# Side-chain changes in an antibody Fv designed against an Lrp/AsnC regulator

The target was an Lrp/AsnC family transcriptional regulator from a Candidatus Bathyarchaeota archaeon.

Target sequence: MVHAFILVKSAPGKDKAVEGEVSKVKGVKETHPVTGPYDLVAIVEVSELKEIGNLVREKIRVIDGVIETLTLICVSC

Starting Fv, with heavy (H:) and light (L:) chains each numbered sequentially: VH: QVQLVESGGGVVQPGRSLRLSCAASGFTFSDHLMHWVRQAPGKGLEWVALIQLRSGRAYYSDSVKGRFTISRDNSKNTLYLQLKSLRPDDTAVYYCVGENVDLSTPLEYHWGQGTLVTVSS VL: DIQMTQSPSSLSASIGDRVTITCRASRHIGDDLNWYQHKPGRAPKLLIYEASNLKAGVPSRFSGSGSGTDFTFTISSLQPEDFATYYCQQDKALPLAFGGGTKVDIK

Structure prediction before any mutation:
Amino acid sequence: MVHAFILVKSAPGKDKAVEGEVSKVKGVKETHPVTGPYDLVAIVEVSELKEIGNLVREKIRVIDGVIETLTLICVSC
Amino acid sequence: QVQLVESGGGVVQPGRSLRLSCAASGFTFSDHLMHWVRQAPGKGLEWVALIQLRSGRAYYSDSVKGRFTISRDNSKNTLYLQLKSLRPDDTAVYYCVGENVDLSTPLEYHWGQGTLVTVSS
Amino acid sequence: DIQMTQSPSSLSASIGDRVTITCRASRHIGDDLNWYQHKPGRAPKLLIYEASNLKAGVPSRFSGSGSGTDFTFTISSLQPEDFATYYCQQDKALPLAFGGGTKVDIK
């Protein structure tokens, strides 16, 4: 299993809408609003590393209001 | 075989509290998003709440926000709904629903048979 | 929030009839639309997920189509066990939402 944390930055006024959509992306186990330069963390577990790239590109970055993502691959989970 | 069995329903007066439980078996409970969905008499299905795989992050419909609390105990394979400040329009059959999030399997929603909550004076 | 408009609210049909039910979403939901069958005293049963995928074990007379905002559910030849209420449900975004339901009764 590959574990990742997807940091998501939302456009102004879009935080709740983005959280509601990211929370329903298949493969997303948990979401947490956070402080700092990003607004949301999505916790993801998949079988292969390429699935994370596909999930981010095809399911998360396409959400209206997502302006930036950062993928953190867990090295020791 | 997958099973979700709700319990704790009953007849209560407005303003009172009730706690529903849902016992799960036949699937890995800790790997599922868990929901409550209700159906008032003669009405359609209404989504009530969701709790993520780990305890703590929950989402509610506006109709119950601030009054209901969803929780889970993964060590007991049990989902809970605490209903406070009950109103007559909370009268419904309450269903426990499990949703898989694993990318490698087809989407599944597992449903219980429901437990009836009646709020009347 | 996403609203789901389901029609008709009820219909009467005979065994062997083709039955068509529609749902419309208040905004684009891609293919994140499910169809359920619900009989009184039973748990709702998922028939179709992601607009058009038939769940394993569900008879092939059930089908779904559509994407975006307009979705169709079809029973190609109605059987006695198909008299039930059917619901669409979006799972694109929280809060989740169901259509109002379609009761399919014997004519």

All structures were computed, and every effect on binding was judged from a prediction of the interface rather than measured.

## Round 1. H:P106W and H:Y109F

In terms of predicted binding, H:P106W with H:Y109F was a step backward from the starting sequence, which remained the working design. In CDR-H3, H:Pro106 had grazed target Lys26, and H:Tyr109 had grazed target Lys24. Neither replacement held a steady contact, although L:Lys92 gained a salt bridge to target Glu21. So little contact was lost that the cost may have come from altered loop shape.

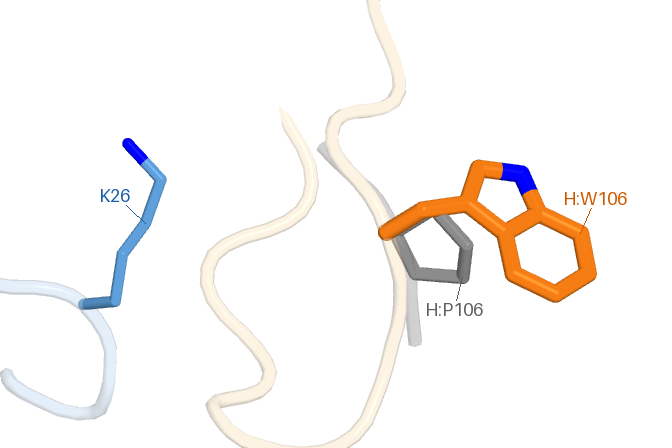
H:P106W beside target Lys26, with the old side chain in gray, the new one in orange and the target in blue. These views use one predicted model apiece and draw its polar contacts as dashes; the text follows the consensus of the predictions, so the two can differ.

## Round 2. H:L33D, H:L103I, H:S104D and L:K92Y

The changes H:L33D, H:L103I, H:S104D and L:K92Y severely compromised predicted affinity and were dropped. H:Leu103 had rested against target Lys26 and Gly27, H:Leu33 and L:Lys92 had made only glancing contacts, and H:Ser104 had made no lasting one. The variant could not be placed reliably on the target. Burying a carboxylate in place of H:Leu33 may have been costly, but no single change could be blamed.

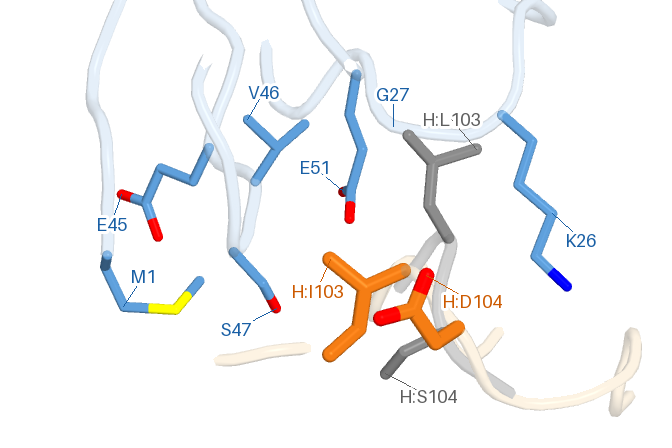
H:L103I and H:S104D laid onto the earlier pose, near target Lys26, Gly27, Val46 and Glu51.

## Round 3. H:Y59E

For H:Y59E, the computed consequence was weaker binding, and the tyrosine was kept. In CDR-H2, H:Tyr59 had lain against target Glu19 and hydrogen-bonded to it and to Thr31. The glutamate formed a salt bridge with target Lys16 but brought its negative charge close to Glu19. That repulsion probably outweighed both the bridge and the new backbone hydrogen bonds from H:Arg54 and H:Ser55 to target Glu30.

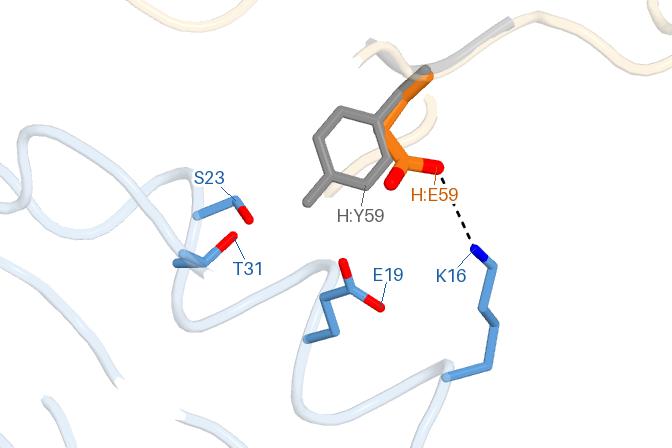
H:Y59E with target Lys16, Glu19, Ser23 and Thr31.

## Round 4. H:Q52R, H:N100E, H:L103K and L:D91Y

Modelled binding after H:Q52R, H:N100E, H:L103K and L:D91Y was far worse than that of the working design, which stood. H:Gln52 had packed against target Glu30 and hydrogen-bonded to Thr31, including its backbone, whereas H:Asn100 and L:Asp91 had been peripheral. No dependable pose emerged. Arginine may have been too long for the glutamine's site, and H:Lys103 would have faced the like charge of target Lys26, but these effects were not separated.

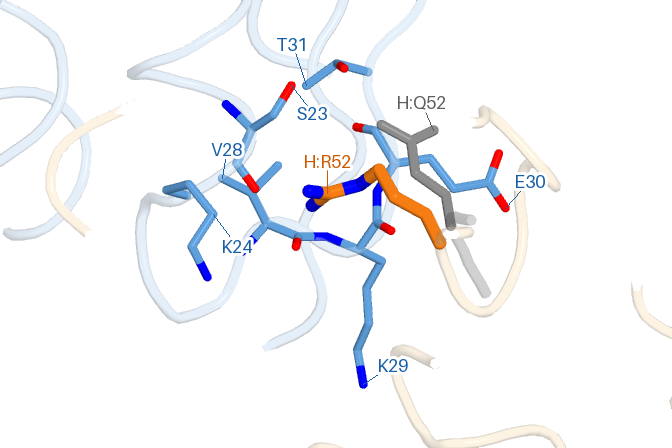
H:Q52R superimposed on the earlier pose, near target Ser23, Lys29, Glu30 and Thr31.

## Round 5. H:L103I and L:L94F

In the prediction, H:L103I with L:L94F appeared to weaken binding greatly, and neither was retained. H:Ile103 stayed against target Lys26 and exchanged Gly27 for Val46. In CDR-L3, L:Phe94 preserved the leucine's backbone hydrogen bond to target Gly20 and its packing against Lys24, and also reached Ser23. Hydrogen bonds were even gained elsewhere, so the contacts did not explain the loss.

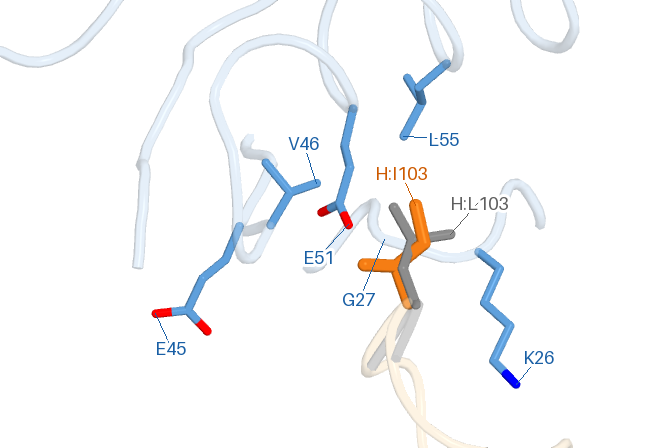
H:L103I among target Lys26, Gly27, Val46, Glu51 and Leu55.

## Round 6. H:Q52P and H:N100D

Once H:Q52P and H:N100D were made, the predicted interaction was badly undermined, and the pair was discarded. H:Asn100 had only brushed target Lys26, while H:Gln52 had engaged the target strand at Glu30 and Thr31. The variant had no trustworthy pose. Proline lacks glutamine's hydrogen-bonding amide and constrains the backbone, which made it a plausible but unproven cause.

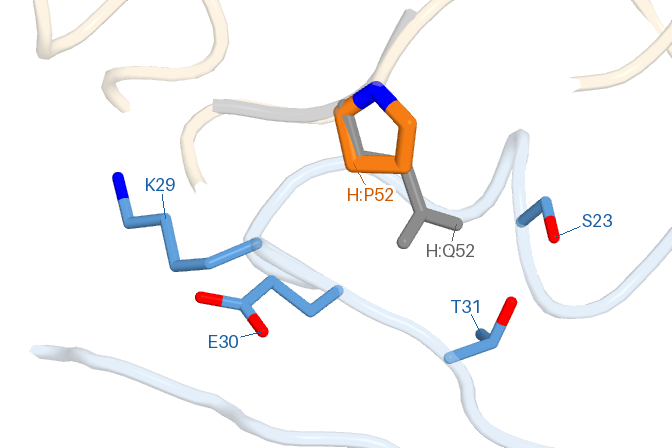
H:Q52P with target Ser23, Lys29, Glu30 and Thr31.

## Round 7. H:R57D, H:L103Y, H:P106Q and L:L94F

For computed binding, the set H:R57D, H:L103Y, H:P106Q and L:L94F was a large step backward and was not carried forward. H:Arg57 had formed a salt bridge with target Glu19 and leaned on Pro33. The Fv now adopted a different pose, in which H:Asp57 paired with target Lys14 but lay near the like-charged Asp64. H:Tyr103 met target Asn54, Arg57 and Glu58, L:Phe94 met target Arg61 and Ile67, and H:Gln106 had no steady partner. Reversing the charge opposite target Glu19 may have helped dislodge the original pose.

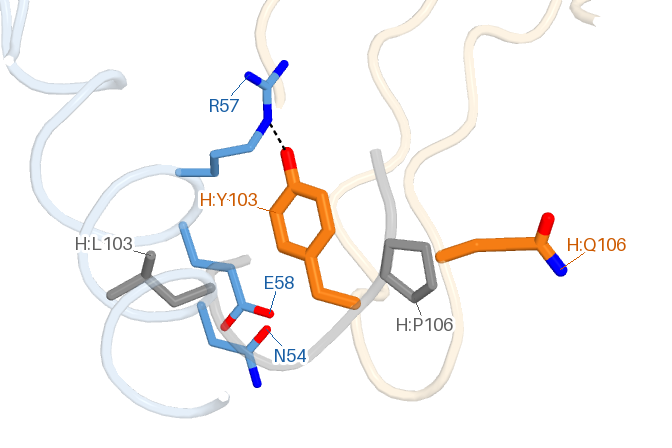
H:L103Y and H:P106Q with target Asn54, Arg57 and Glu58, the old binder laid onto the new pose.

## Round 8. H:V101K and H:L103I

The changes H:V101K and H:L103I left predicted affinity about the same and were not adopted. Like the valine, H:Lys101 bonded backbone to backbone with target Gly27 and packed against Lys29. It added hydrogen bonds to the backbone of target Ser23 and Val25, perhaps offset by its closeness to the positive Lys24. H:Ile103 touched target Gly27 and Val46, and H:Tyr109 gained a hydrogen bond to target Lys24. Tolerance of the isoleucine here suggested, without proving, that L:L94F had been the liability in round 5.

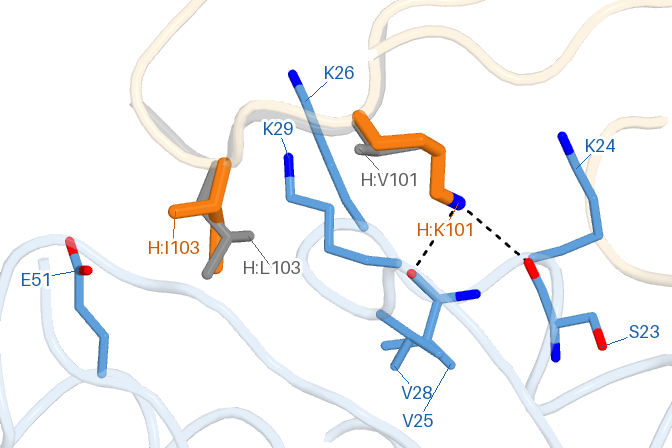
H:V101K and H:L103I near target Ser23, Lys24, Val25, Lys26 and Lys29.

## Round 9. H:L53F and H:Y59Q

With H:L53F and H:Y59Q, modelled binding held, and the working design stayed as it was. H:Phe53 lay against target Lys29 as the leucine had. H:Gln59 kept the packing against target Glu19 but traded the tyrosine's hydrogen bonds for bonding to Ser23. Elsewhere, H:Asp62 and L:Lys92 gained salt bridges to target Lys16 and Glu21, respectively. Since glutamine resembles glutamate without the charge, the result supported repulsion as the explanation for round 3.

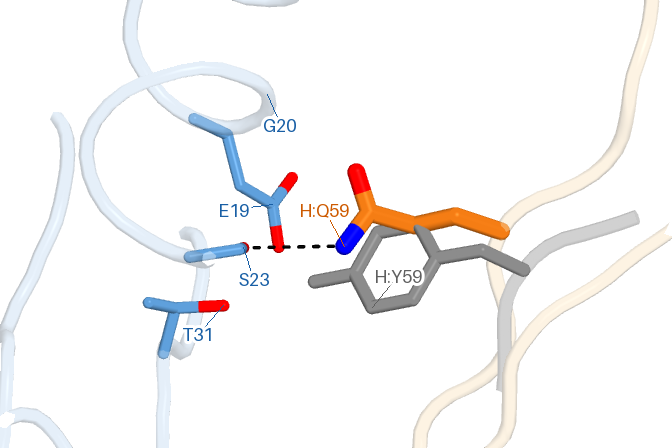
H:Y59Q with target Glu19, Gly20, Ser23 and Thr31.

## Round 10. H:R57K

Expected binding after H:R57K was on par with that of the working design, which kept its arginine. Lysine preserved the salt bridge to target Glu19 but lost the packing against Pro33, while H:Tyr109 gained a hydrogen bond to target Lys24. Positive charge therefore seemed to matter more here than the shape of the group carrying it.

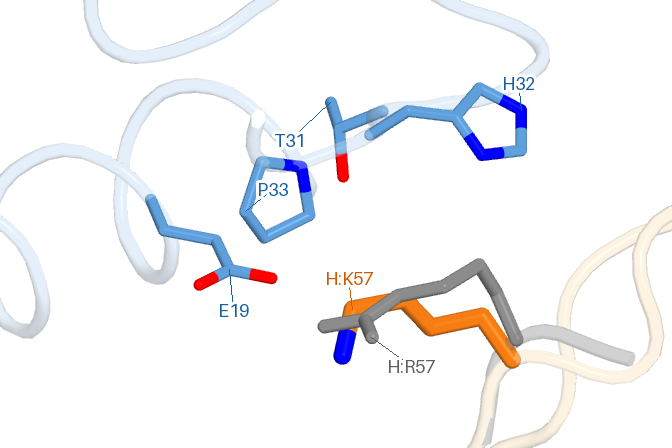
H:R57K with target Glu19, Thr31, His32 and Pro33.

## Round 11. H:Q52Y, H:R54Y, L:D91E and L:L94H

According to the computation, H:Q52Y, H:R54Y, L:D91E and L:L94H together appeared to compromise binding severely, and all were dropped. The set replaced the glutamine bonded to target Thr31, the arginine paired with target Glu30 and the leucine lying against target Lys24, which L:Asp91 had scarcely touched. The variant's placement was uncertain. Disturbing heavy- and light-chain contacts at once probably removed too much support.

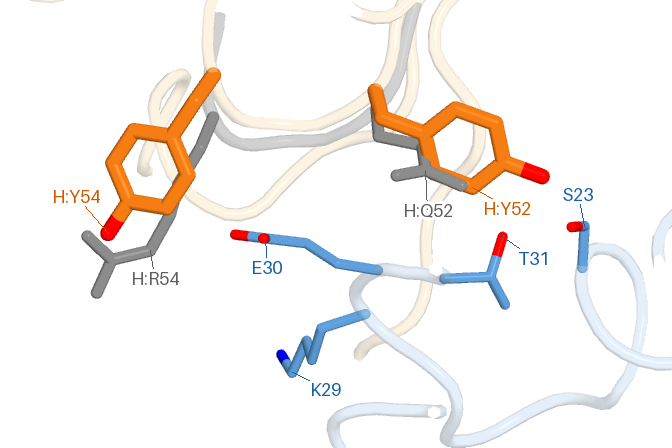
H:Q52Y and H:R54Y overlaid on the earlier pose, near target Ser23, Lys29, Glu30 and Thr31.

## Round 12. L:A93N and L:L94N

Once L:A93N and L:L94N were introduced, the modelled interaction was greatly weakened, and the working design was unchanged. L:Ala93 had sat against target Glu21 and L:Leu94 against target Lys24, but the variant found no reliable pose. Glutamate and lysine have nonpolar stems beneath their charged tips, and polar asparagines were probably poor partners for those surfaces.

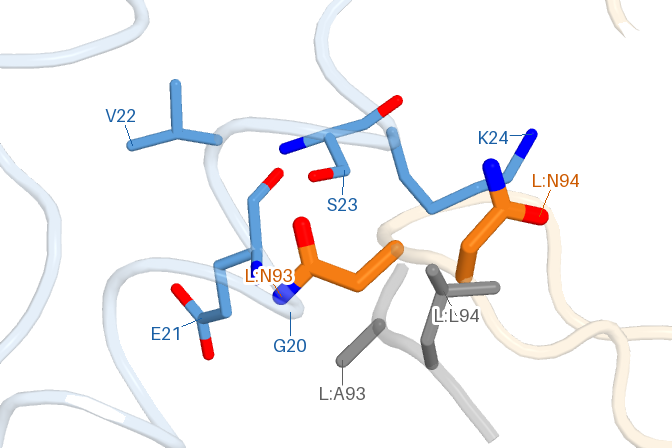
L:A93N and L:L94N laid onto the earlier pose, beside target Gly20 through Lys24.

## Round 13. L:L94I

In terms of predicted binding, L:L94I was an improvement, and the variant became the working design. The isoleucine retained the backbone hydrogen bond to target Gly20 and the packing against Lys24, and now also packed against Gly20. Nearby, L:Lys92 gained a salt bridge to target Glu21, although that bridge had appeared in rounds 1 and 9 without a net gain. Glycine leaves a shallow spot on a helix, which a side chain branched close to its backbone may have filled more snugly.

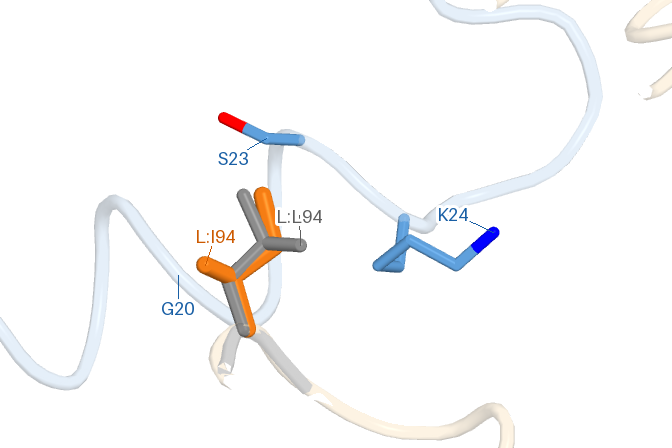
L:L94I with target Gly20, Ser23 and Lys24.

## Round 14. H:L53I, H:Y59F, H:D102E and H:L103Y

The changes H:L53I, H:Y59F, H:D102E and H:L103Y boosted predicted affinity and joined L:L94I in the working design. H:Leu103 had by then rested against target Lys26 and Glu51, and the larger tyrosine extended this patch to the hydrophobic Val46 and Leu55. H:Phe59 still covered target Glu19 despite losing the hydroxyl and its hydrogen bonds. H:Ile53 remained against target Lys29, H:Glu102 made only light contact, as the aspartate had, and H:Gln52 gained a hydrogen bond to target Ser23. Broader packing by H:Tyr103 was a plausible contributor, but it was never tested alone and had not rescued the combination in round 7.

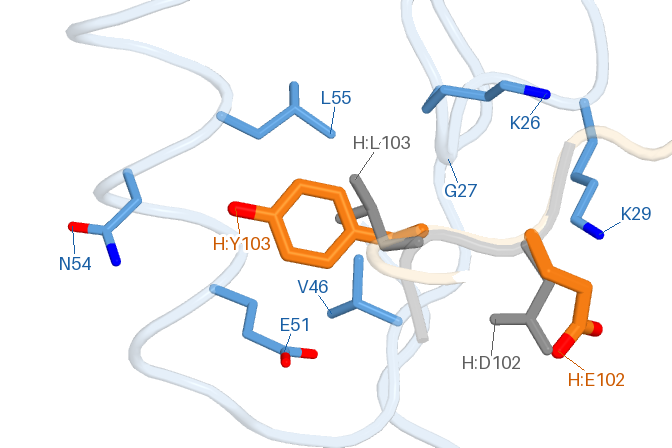
H:L103Y and H:D102E with target Lys26, Lys29, Val46, Glu51 and Leu55.

## Round 15. H:L33F and H:I53V

With H:L33F and H:I53V, computed binding improved, and both changes were kept. In CDR-H1, H:Leu33 had only skimmed target Ser23 and Lys29, whereas the phenylalanine packed against Lys29. The smaller H:Val53 maintained contact with that same lysine. H:Arg57 also gained a hydrogen bond to the backbone of target Thr31, and the backbone of H:Glu102 bonded to target Lys26. The larger and smaller side chains may have fitted together better around the stem of target Lys29, though their contributions were not separated.

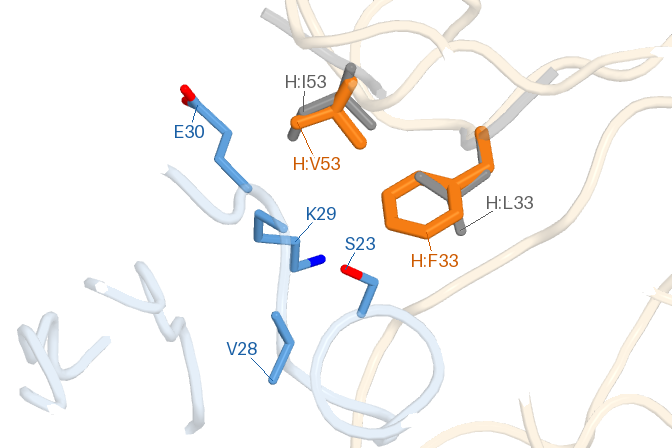
H:L33F and H:I53V with target Ser23, Val28, Lys29 and Glu30.

## The final design and the target's preferences

The best design was that of round 15, carrying H:L33F, H:L53V, H:Y59F, H:D102E, H:L103Y and L:L94I relative to the start. Its interface was modelled with confidence, and its predicted binding was far better than that of the starting Fv.

Final sequence: VH: QVQLVESGGGVVQPGRSLRLSCAASGFTFSDHFMHWVRQAPGKGLEWVALIQVRSGRAFYSDSVKGRFTISRDNSKNTLYLQLKSLRPDDTAVYYCVGENVEYSTPLEYHWGQGTLVTVSS VL: DIQMTQSPSSLSASIGDRVTITCRASRHIGDDLNWYQHKPGRAPKLLIYEASNLKAGVPSRFSGSGSGTDFTFTISSLQPEDFATYYCQQDKAIPLAFGGGTKVDIK

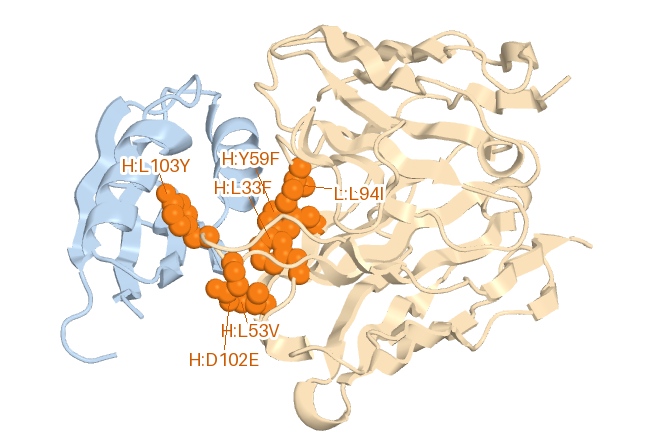
The whole final complex, with the target in pale blue, the binder in pale orange and side chains that differ from the start as orange spheres.

The predictions favored a binder that met the target's charged tips with opposite charges. H:Arg57 paired with target Glu19, where lysine also served, H:Arg54 with target Glu30 and Glu45, and L:Arg27 and L:Lys92 with target Glu21. H:Glu99 and H:Glu102 answered target Lys24 and Lys29, respectively. Hydrogen bonds appeared to set the alignment, running from H:Gln52 to target Ser23 and Thr31, and from the backbones of H:Val101 and L:Ile94 to target Gly27 and Gly20.

They also favored nonpolar cover for the stems of those charged residues: isoleucine at L:94 against target Lys24, phenylalanine at H:33 with valine at H:53 against target Lys29, and an uncharged residue at H:59 against target Glu19. In the best combinations, tyrosine at H:103 spanned target Lys26, Val46, Glu51 and Leu55.

The clearest thing to avoid in the predictions was negative charge beside target Glu19. Replacing H:Gln52 or H:Pro106, or putting an aromatic or polar residue at L:94, was also disfavored, although that evidence came only from changes made in combination.